Side chains at a nanobody interface with a dienelactone hydrolase domain

The target was a dienelactone hydrolase domain-containing protein from leotiomyceta: MTAYGLVPFQLTNPPQKCYEALKPWLDDFRLDEGKDLKVGLAGFCYGGYAATKLAQGELASNGKTFIDAAFTAHPSFLQVPSDIEKIKLPYSLCVGDADFALPKKEVDKIVVAFDNLKHVRSEVVVIPGAKHGFALRYDQNDKAEQARADKAEDQVVEWFAKYLQ

The starting binder was a nanobody (VHH): QVQLVESGGGLVQPGGSLRLSCVASGFTYNIYTDNWFRQAPGKEREFVAGVGFTARLTYYADSVKGRFTVSRDDAKNTVYLQMNSLKPEDTGVYYCKRFDMETISSLWGQGTQVTVSS

Predicted starting complex, target first:
């Protein structure tokens, strides 16, 4: 099972609110139909913040982690390296080098932070030419944009196939 | 007004096949994850198969792997469960469930009965 967040166009939905809204839903799920399942969370933009925080191993009411593996694409609002250093669960990141919201220097810091994560199964893929929103909000008539979205899709499919069995 | 309606259940002999459909209506253009659960009398509801935010992400309970195939046709807003090599233990009411990430909420269908018996 996967879940992810889209950034709504409303100014009242900051990353913390996405995270705070998702946790009660995941808790109810973990107490009921999800109690014995492996859970993957795919997070995009603000959903990437929520997925990153949950990948730090927070426990639901039933004593299991809320999720078992995470994938994020063009995540927003991360504090680097501190948010990355706390990651404990399998985590895959897909990010672009043309994202105005994530300058090249910040991408380089993210890559270094993940490289220093020796005890966690993780990966970072930098997609050339990819802009913010490339994985979900792209021009489907543009072959280059479609190809970049397809690469992000391939990455999450392969990651969850490996860690959610 | 949002709605999920399952269909395609029925009585089938062991070793037979059925294809379930879950038609979603009233949903806005958005991104969803969809799952099939089943419940036999006197038992807890259990996960069967699921489709992630992309139709390329599919998941199966161990008891159905290799026999069942889940898929989603976004153009028809319909989720399918192809059930092959059916066994008596597959008997139950099959429900589809849709999770909407924008509203962080989920909805259950009404269910369709599957009975596998000689």
């Amino acid at each position: 099972m996967t879940a992810y967040g889209l950034v709504p166009f409303q100014l009242t939905n900051p990353p913390q609110k996405c995270y705070e809204a998702l946790k009660p839903w995941l808790d109810d799920f973990r107490l009921d139909e999800g109690k014995d399942l492996k859970v993957g969370l795919a997070g995009f933009c603000y959903g990437g913040y929520a997925a990153t925080k949950l990948a730090q191993g927070e426990l639901a009411s039933n004593g299991k982690t809320f999720i078992d593996a995470a994938f994020t694409a063009h995540p927003s609002f991360l504090q680097v390296p501190s948010d990355i250093e706390k990651i404990k669960l399998p985590y895959s990141l897909c990010v672009g080098d043309a994202d105005f919201a994530l300058p090249k220097k910040e991408v380089d810091k993210i890559v270094v932070a993940f490289d220093n994560l020796k005890h966690v199964r993780s990966e970072v893929v930098v997609i050339p030419g990819a802009k913010h929103g490339f994985a979900l909000r792209y021009d489907q008539n543009d072959k280059a944009e479609q190809a970049r979205a397809d690469k992000a899709e391939d990455q999450v499919v392969e990651w969850f196939a490996k860690y959610l069995q | 007004q949002v709605q999920l309606v399952e269909s395609g259940g029925g009585l089938v002999q062991p070793g037979g096949s059925l294809r379930l459909s879950c038609v979603a209506s009233g949903f806005t253009y958005n991104i969803y994850t969809d799952n099939w659960f089943r419940q036999a009398p006197g038992k807890e509801r259990e996960f069967v198969a699921g489709v992630g935010f992309t139709a390329r992400l599919t998941y199966y309970a161990d008891s159905v792997k290799g026999r069942f195939t889940v898929s989603r046709d976004d153009a028809k807003n319909t989720v399918y469960l192809q059930m092959n090599s059916l066994k008596p233990e597959d008997t139950g009411v099959y429900y589809c469930k849709r999770f909407d990430m924008e509203t962080i909420s989920s909805l259950w269908g009404q269910g369709t009965q599957v009975t596998v018996s000689s």

The site centred on the target's strand from T2 to L6, with a helix bearing W25 beside the binder's CDR3 and another bearing E153, D154 and V157 beside its CDR2. The binder's framework met charged target loop residues, including E33 and K35. Numbering is sequential along each chain rather than by an antibody scheme, and every swap was in the binder. All structures and binding effects here were computed predictions, not measurements.

The first candidate was I31Y in CDR1, where isoleucine lay against target Y4 and L6. It was predicted to bind better and became the running best. The pose shifted, tyrosine reached target F9 and L136, and binder N35, F47 and F53 gained contacts. The larger ring probably reached nonpolar surface that isoleucine could not.

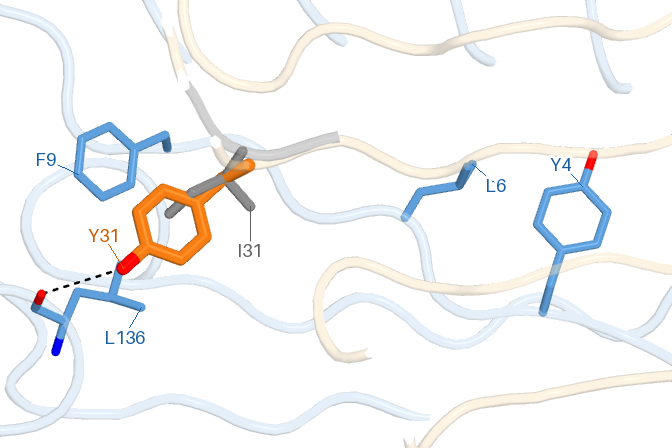
I31Y with target Y4, L6, F9 and L136, showing the old side chain in gray, the new in orange and target residues in blue. Here and below, any dashes link polar atoms that lie close in one sampled model; the text follows the consensus of the predictions, so the two can differ.

S106P replaced a CDR3 serine that rested on target W25 and hydrogen-bonded to it. Next to the running best, this variant was predicted to bind far worse, and it was dropped. No reliable pose emerged. Proline has neither a hydroxyl nor a backbone NH, so it may have both broken the bond and distorted the loop.

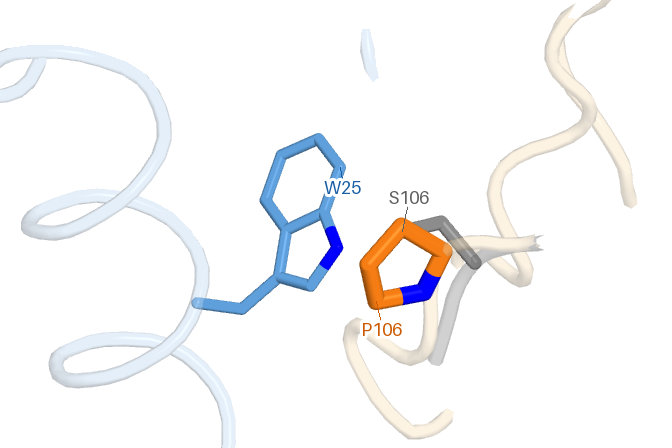
S106P overlaid on the earlier pose, with target W25.

N35D+T58I changed a CDR1 asparagine lying against target Y4 and a CDR2 threonine with no lasting target contact. The pair outperformed the running best in the prediction, and both swaps were kept. D35 only grazed target Y4, and I58 still made no consistent contact. Binder M101 gained target L6 but lost F9, while binder F53 lost target V7. These contacts did not explain the gain, and neither swap could be credited alone.

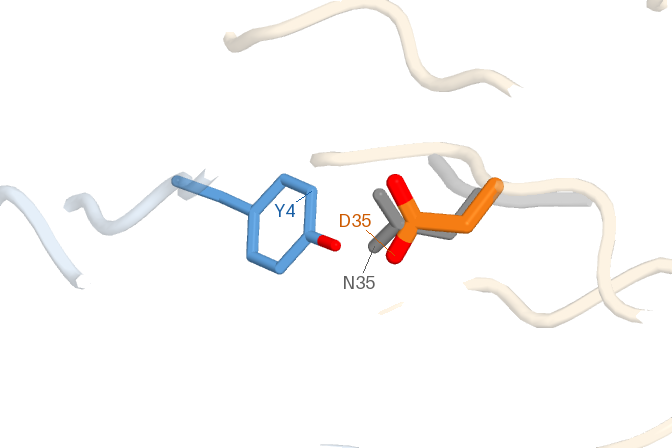
N35D with target Y4.

R56K altered a CDR2 arginine that lay against target E153 and V157 and formed salt bridges with E153 and D154. In the model, it left binding about the same, so arginine stayed. Lysine kept both salt bridges but lost V157, suggesting that positive charge mattered more than exact shape beside this acidic patch.

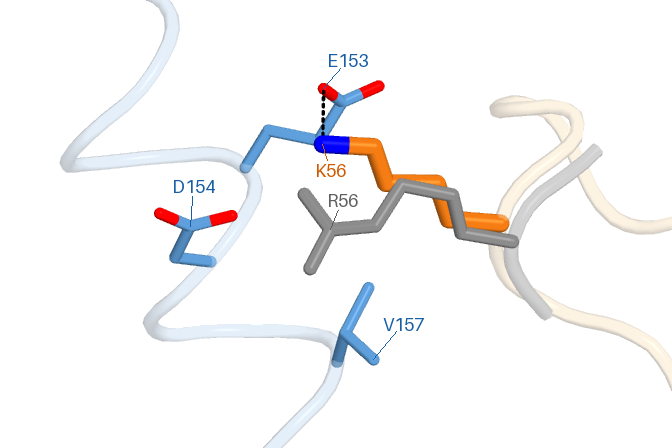
R56K with target E153, D154 and V157.

Y29S replaced a CDR1 tyrosine that had no persistent contact with the target. Predicted binding was better than that of the running best, and the swap was carried forward. Serine made no lasting contact either, but binder Y31 gained a hydrogen bond to the backbone of target L136, and binder M101 formed a backbone-to-backbone bond with target V7. Although binder F53 lost target V156, removing the bulky ring may have let the loops settle more favorably.

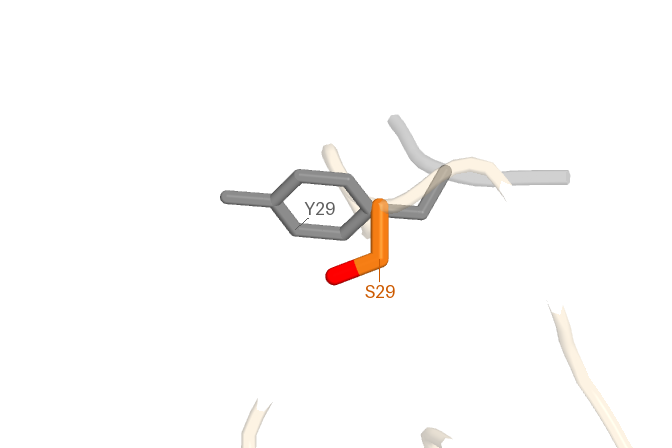
Y29S, with no target residue near enough to be drawn.

L57I changed a CDR2 leucine nestled against target V157 and F160. The resulting binder was expected to bind worse, and leucine was retained. Isoleucine touched target V156 instead of either former partner. The two side chains are equal in size, so branching nearer the backbone probably spoiled the fit against this helix.

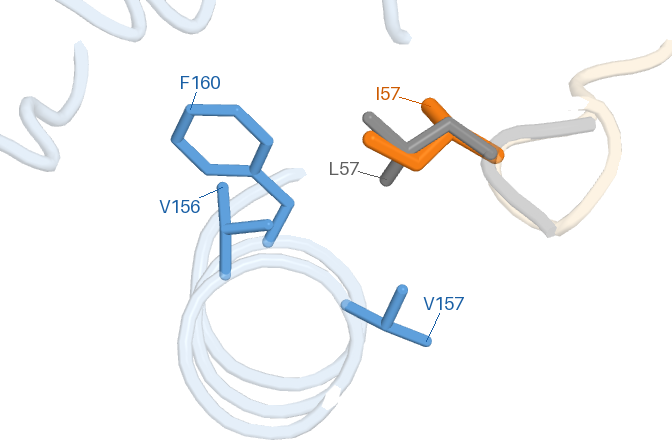
L57I with target V156, V157 and F160.

F99R replaced a CDR3 phenylalanine that sat against target Y4 and W25. Compared with the running best, it was predicted to bind far worse and was discarded. Arginine kept both partners and added a hydrogen bond to target Y4, contact with F29 and a salt bridge with E33. However, hydrogen bonds from binder Y31, D35 and M101 disappeared. Placing a charge among aromatic rings may have cost more than the new interactions returned.

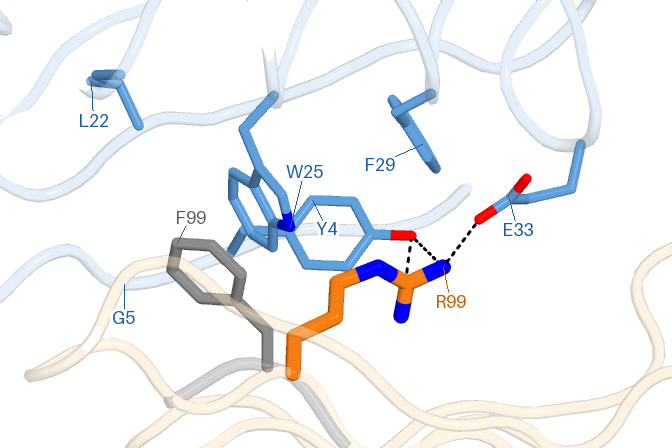
F99R with target Y4, W25, F29 and E33.

D35T+G52D changed the CDR1 aspartate, by then hydrogen-bonded to target T2 and Y4, and a CDR2 glycine that just brushed target A3. The pair fell far below the running best in predicted binding, and neither swap was kept. The model found no dependable pose. Threonine may have been unable to preserve the bonds, or aspartate may have crowded the space beside the strand, but the effects could not be separated.

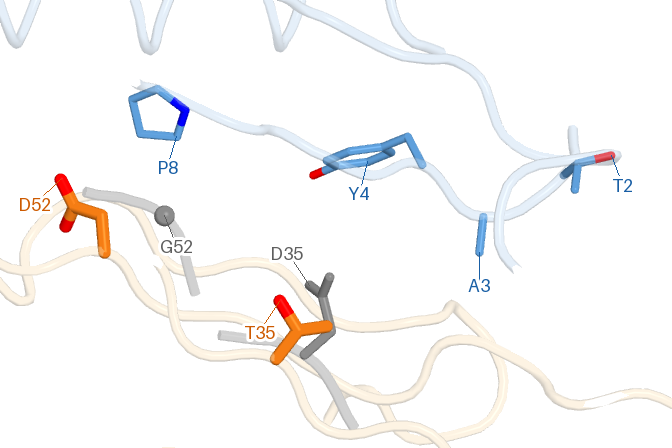
D35T+G52D with target T2, A3, Y4 and P8.

F99I returned to the phenylalanine against target Y4 and W25. In the model, it left the binder worse at binding and was set aside. Isoleucine touched both rings, yet binder Y31 and D35 each lost a hydrogen bond, and binder T33 lost target Y4. Together with F99R, this suggested that a flat aromatic ring fitted here in a way that also supported the surrounding contacts.

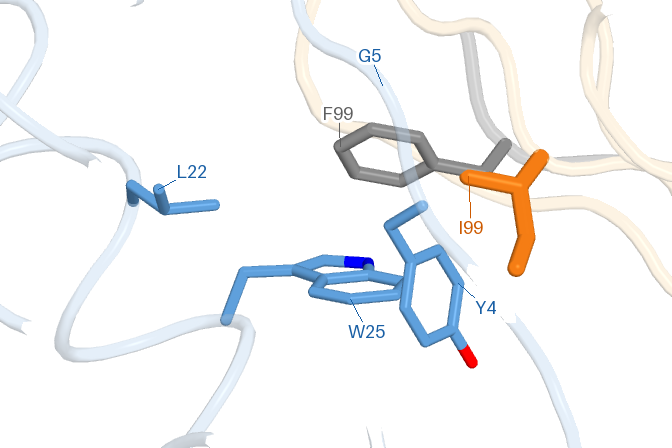
F99I with target Y4, G5, L22 and W25.

Y31N replaced the tyrosine that now lay against target V7 and L136 and hydrogen-bonded to the L136 backbone. Its computed binding was worse than that of the running best, so tyrosine stayed. Asparagine touched only target F9, and binder D35 lost both its hydrogen bonds. Like the original isoleucine, asparagine was probably too short to reach target L136.

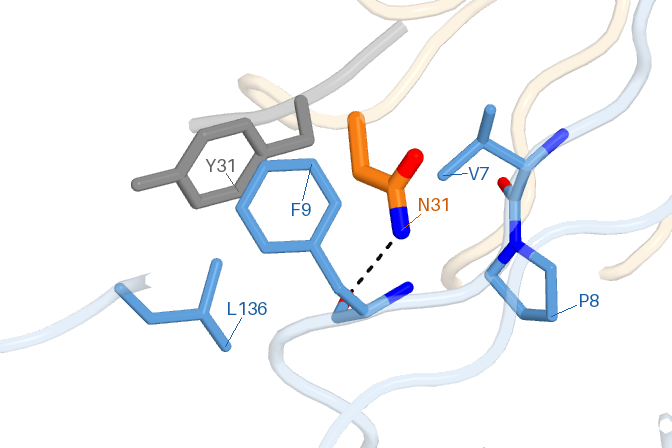
Y31N with target V7, P8, F9 and L136.

D35E+R56D lengthened the aspartate bonded to target T2 and Y4 and reversed the charge facing target E153 and D154. The binder was expected to bind far worse, and both swaps were rejected. It had no trustworthy pose. Repulsion between binder D56 and the acidic helix was a plausible cause, though the longer E35 could also have disrupted the strand contacts.

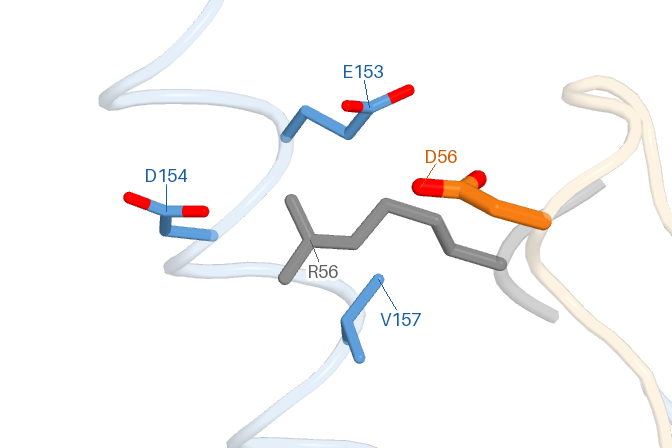
R56D overlaid on the earlier pose, with target E153, D154 and V157.

I104L changed a CDR3 isoleucine in contact with target L6, C18, A21 and L22. Beside the running best, the variant was predicted to bind worse and was not kept. Leucine retained A21 and L22 but exchanged L6 and C18 for F9, and the backbone bond between binder M101 and target V7 vanished. Here branching near the backbone seemed to fit better, the reverse of binder position 57.

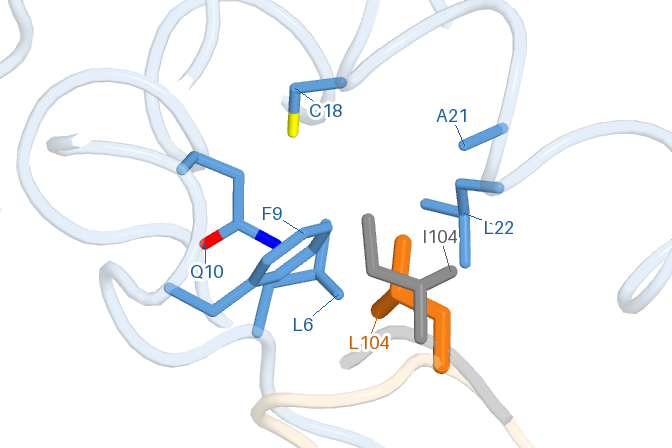
I104L with target L6, F9, C18, A21 and L22.

M101R replaced the CDR3 methionine that ran along target G5, L6 and V7 and shared a backbone hydrogen bond with V7. It underperformed the running best by a wide predicted margin and was dropped. No convincing pose was obtained. This largely nonpolar stretch probably suited a flexible, uncharged side chain and offered little to compensate for burying a charge.

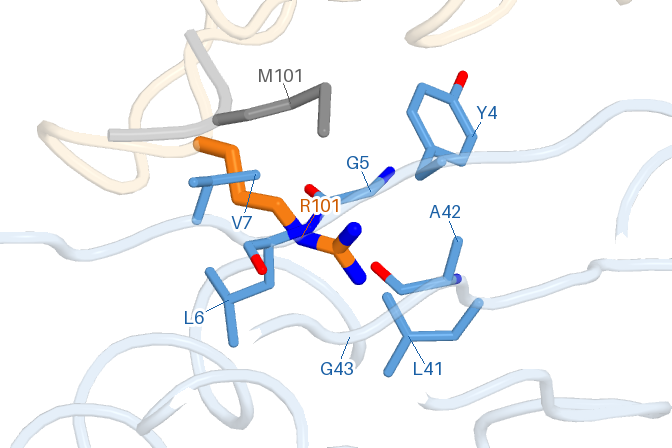
M101R overlaid on the earlier pose, with target G5, L6, V7 and A42.

R56F put a ring in place of the arginine that touched target V157 and salt-bridged to E153 and D154. In the model, it left binding far worse, so arginine remained. The pose could not be placed with confidence. Phenylalanine cannot form salt bridges, and since lysine had been tolerated, the missing positive charge was the likely reason.

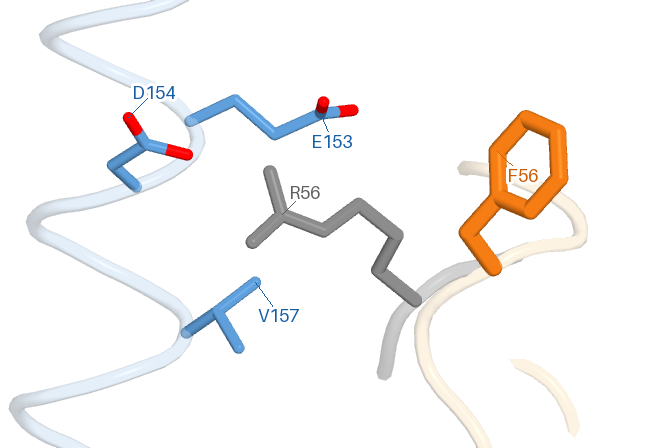
R56F overlaid on the earlier pose, with target E153, D154 and V157.

Y59R changed a CDR2 tyrosine that covered target M1, T2, A3 and L164. Predicted binding was worse than that of the running best, and the swap was declined. Arginine kept M1 and T2 and hydrogen-bonded to the M1 backbone, but lost A3 and L164, while binder D35 lost its bond to target T2. The added bond apparently did not replace the ring's broad packing.

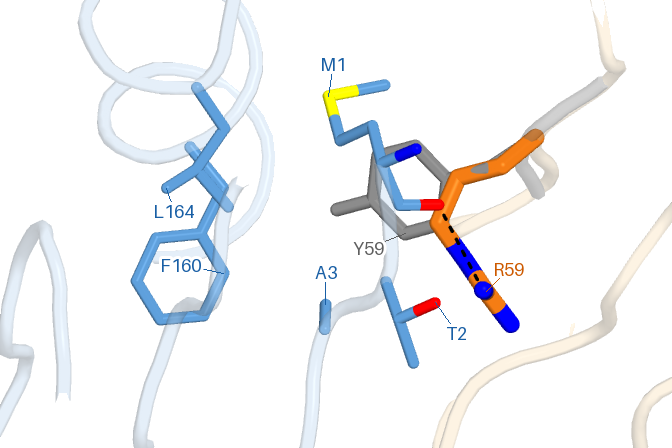
Y59R with target M1, T2, A3 and L164.

The best design overall carried Y29S+I31Y+N35D+T58I, had a confidently modelled interface and was predicted to bind far better than the start: QVQLVESGGGLVQPGGSLRLSCVASGFTSNYYTDDWFRQAPGKEREFVAGVGFTARLIYYADSVKGRFTVSRDDAKNTVYLQMNSLKPEDTGVYYCKRFDMETISSLWGQGTQVTVSS

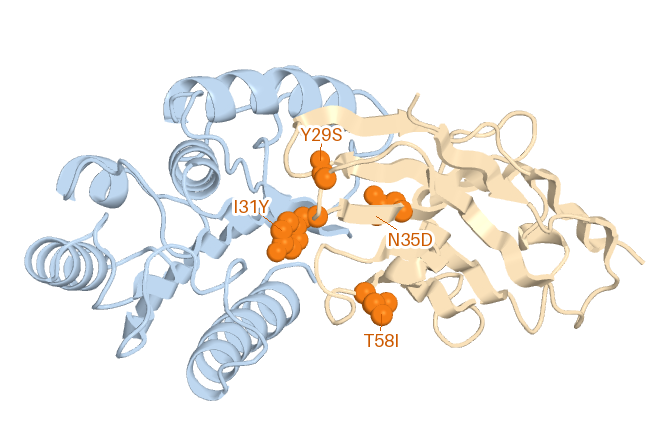
The final complex, with the target pale blue, the binder pale orange and side chains differing from the start as orange spheres.

Taken together, the predictions favored close, mostly uncharged packing along the target's N-terminal strand and neighboring helices. In the binder, that meant aromatic rings at 31, 59 and 99, methionine at 101, leucine at 57 and isoleucine at 104. They also favored arginine or lysine at 56, facing target E153 and D154, and serine over tyrosine at 29, away from direct contact. Binder D35 and S106 supplied hydrogen bonds, although position 35 was never varied alone. Binder F53 against target F44, and the salt bridges from binder E44 and K97 to target K35 and E33, went untested.

The predictions argued against arginine at binder positions 59, 99 and 101, proline at 106, losing the positive charge at 56, and treating leucine and isoleucine as interchangeable. They favored swaps that preserved the hydrogen bonds to target T2, Y4, V7 and L136 over swaps that added local contacts at their expense.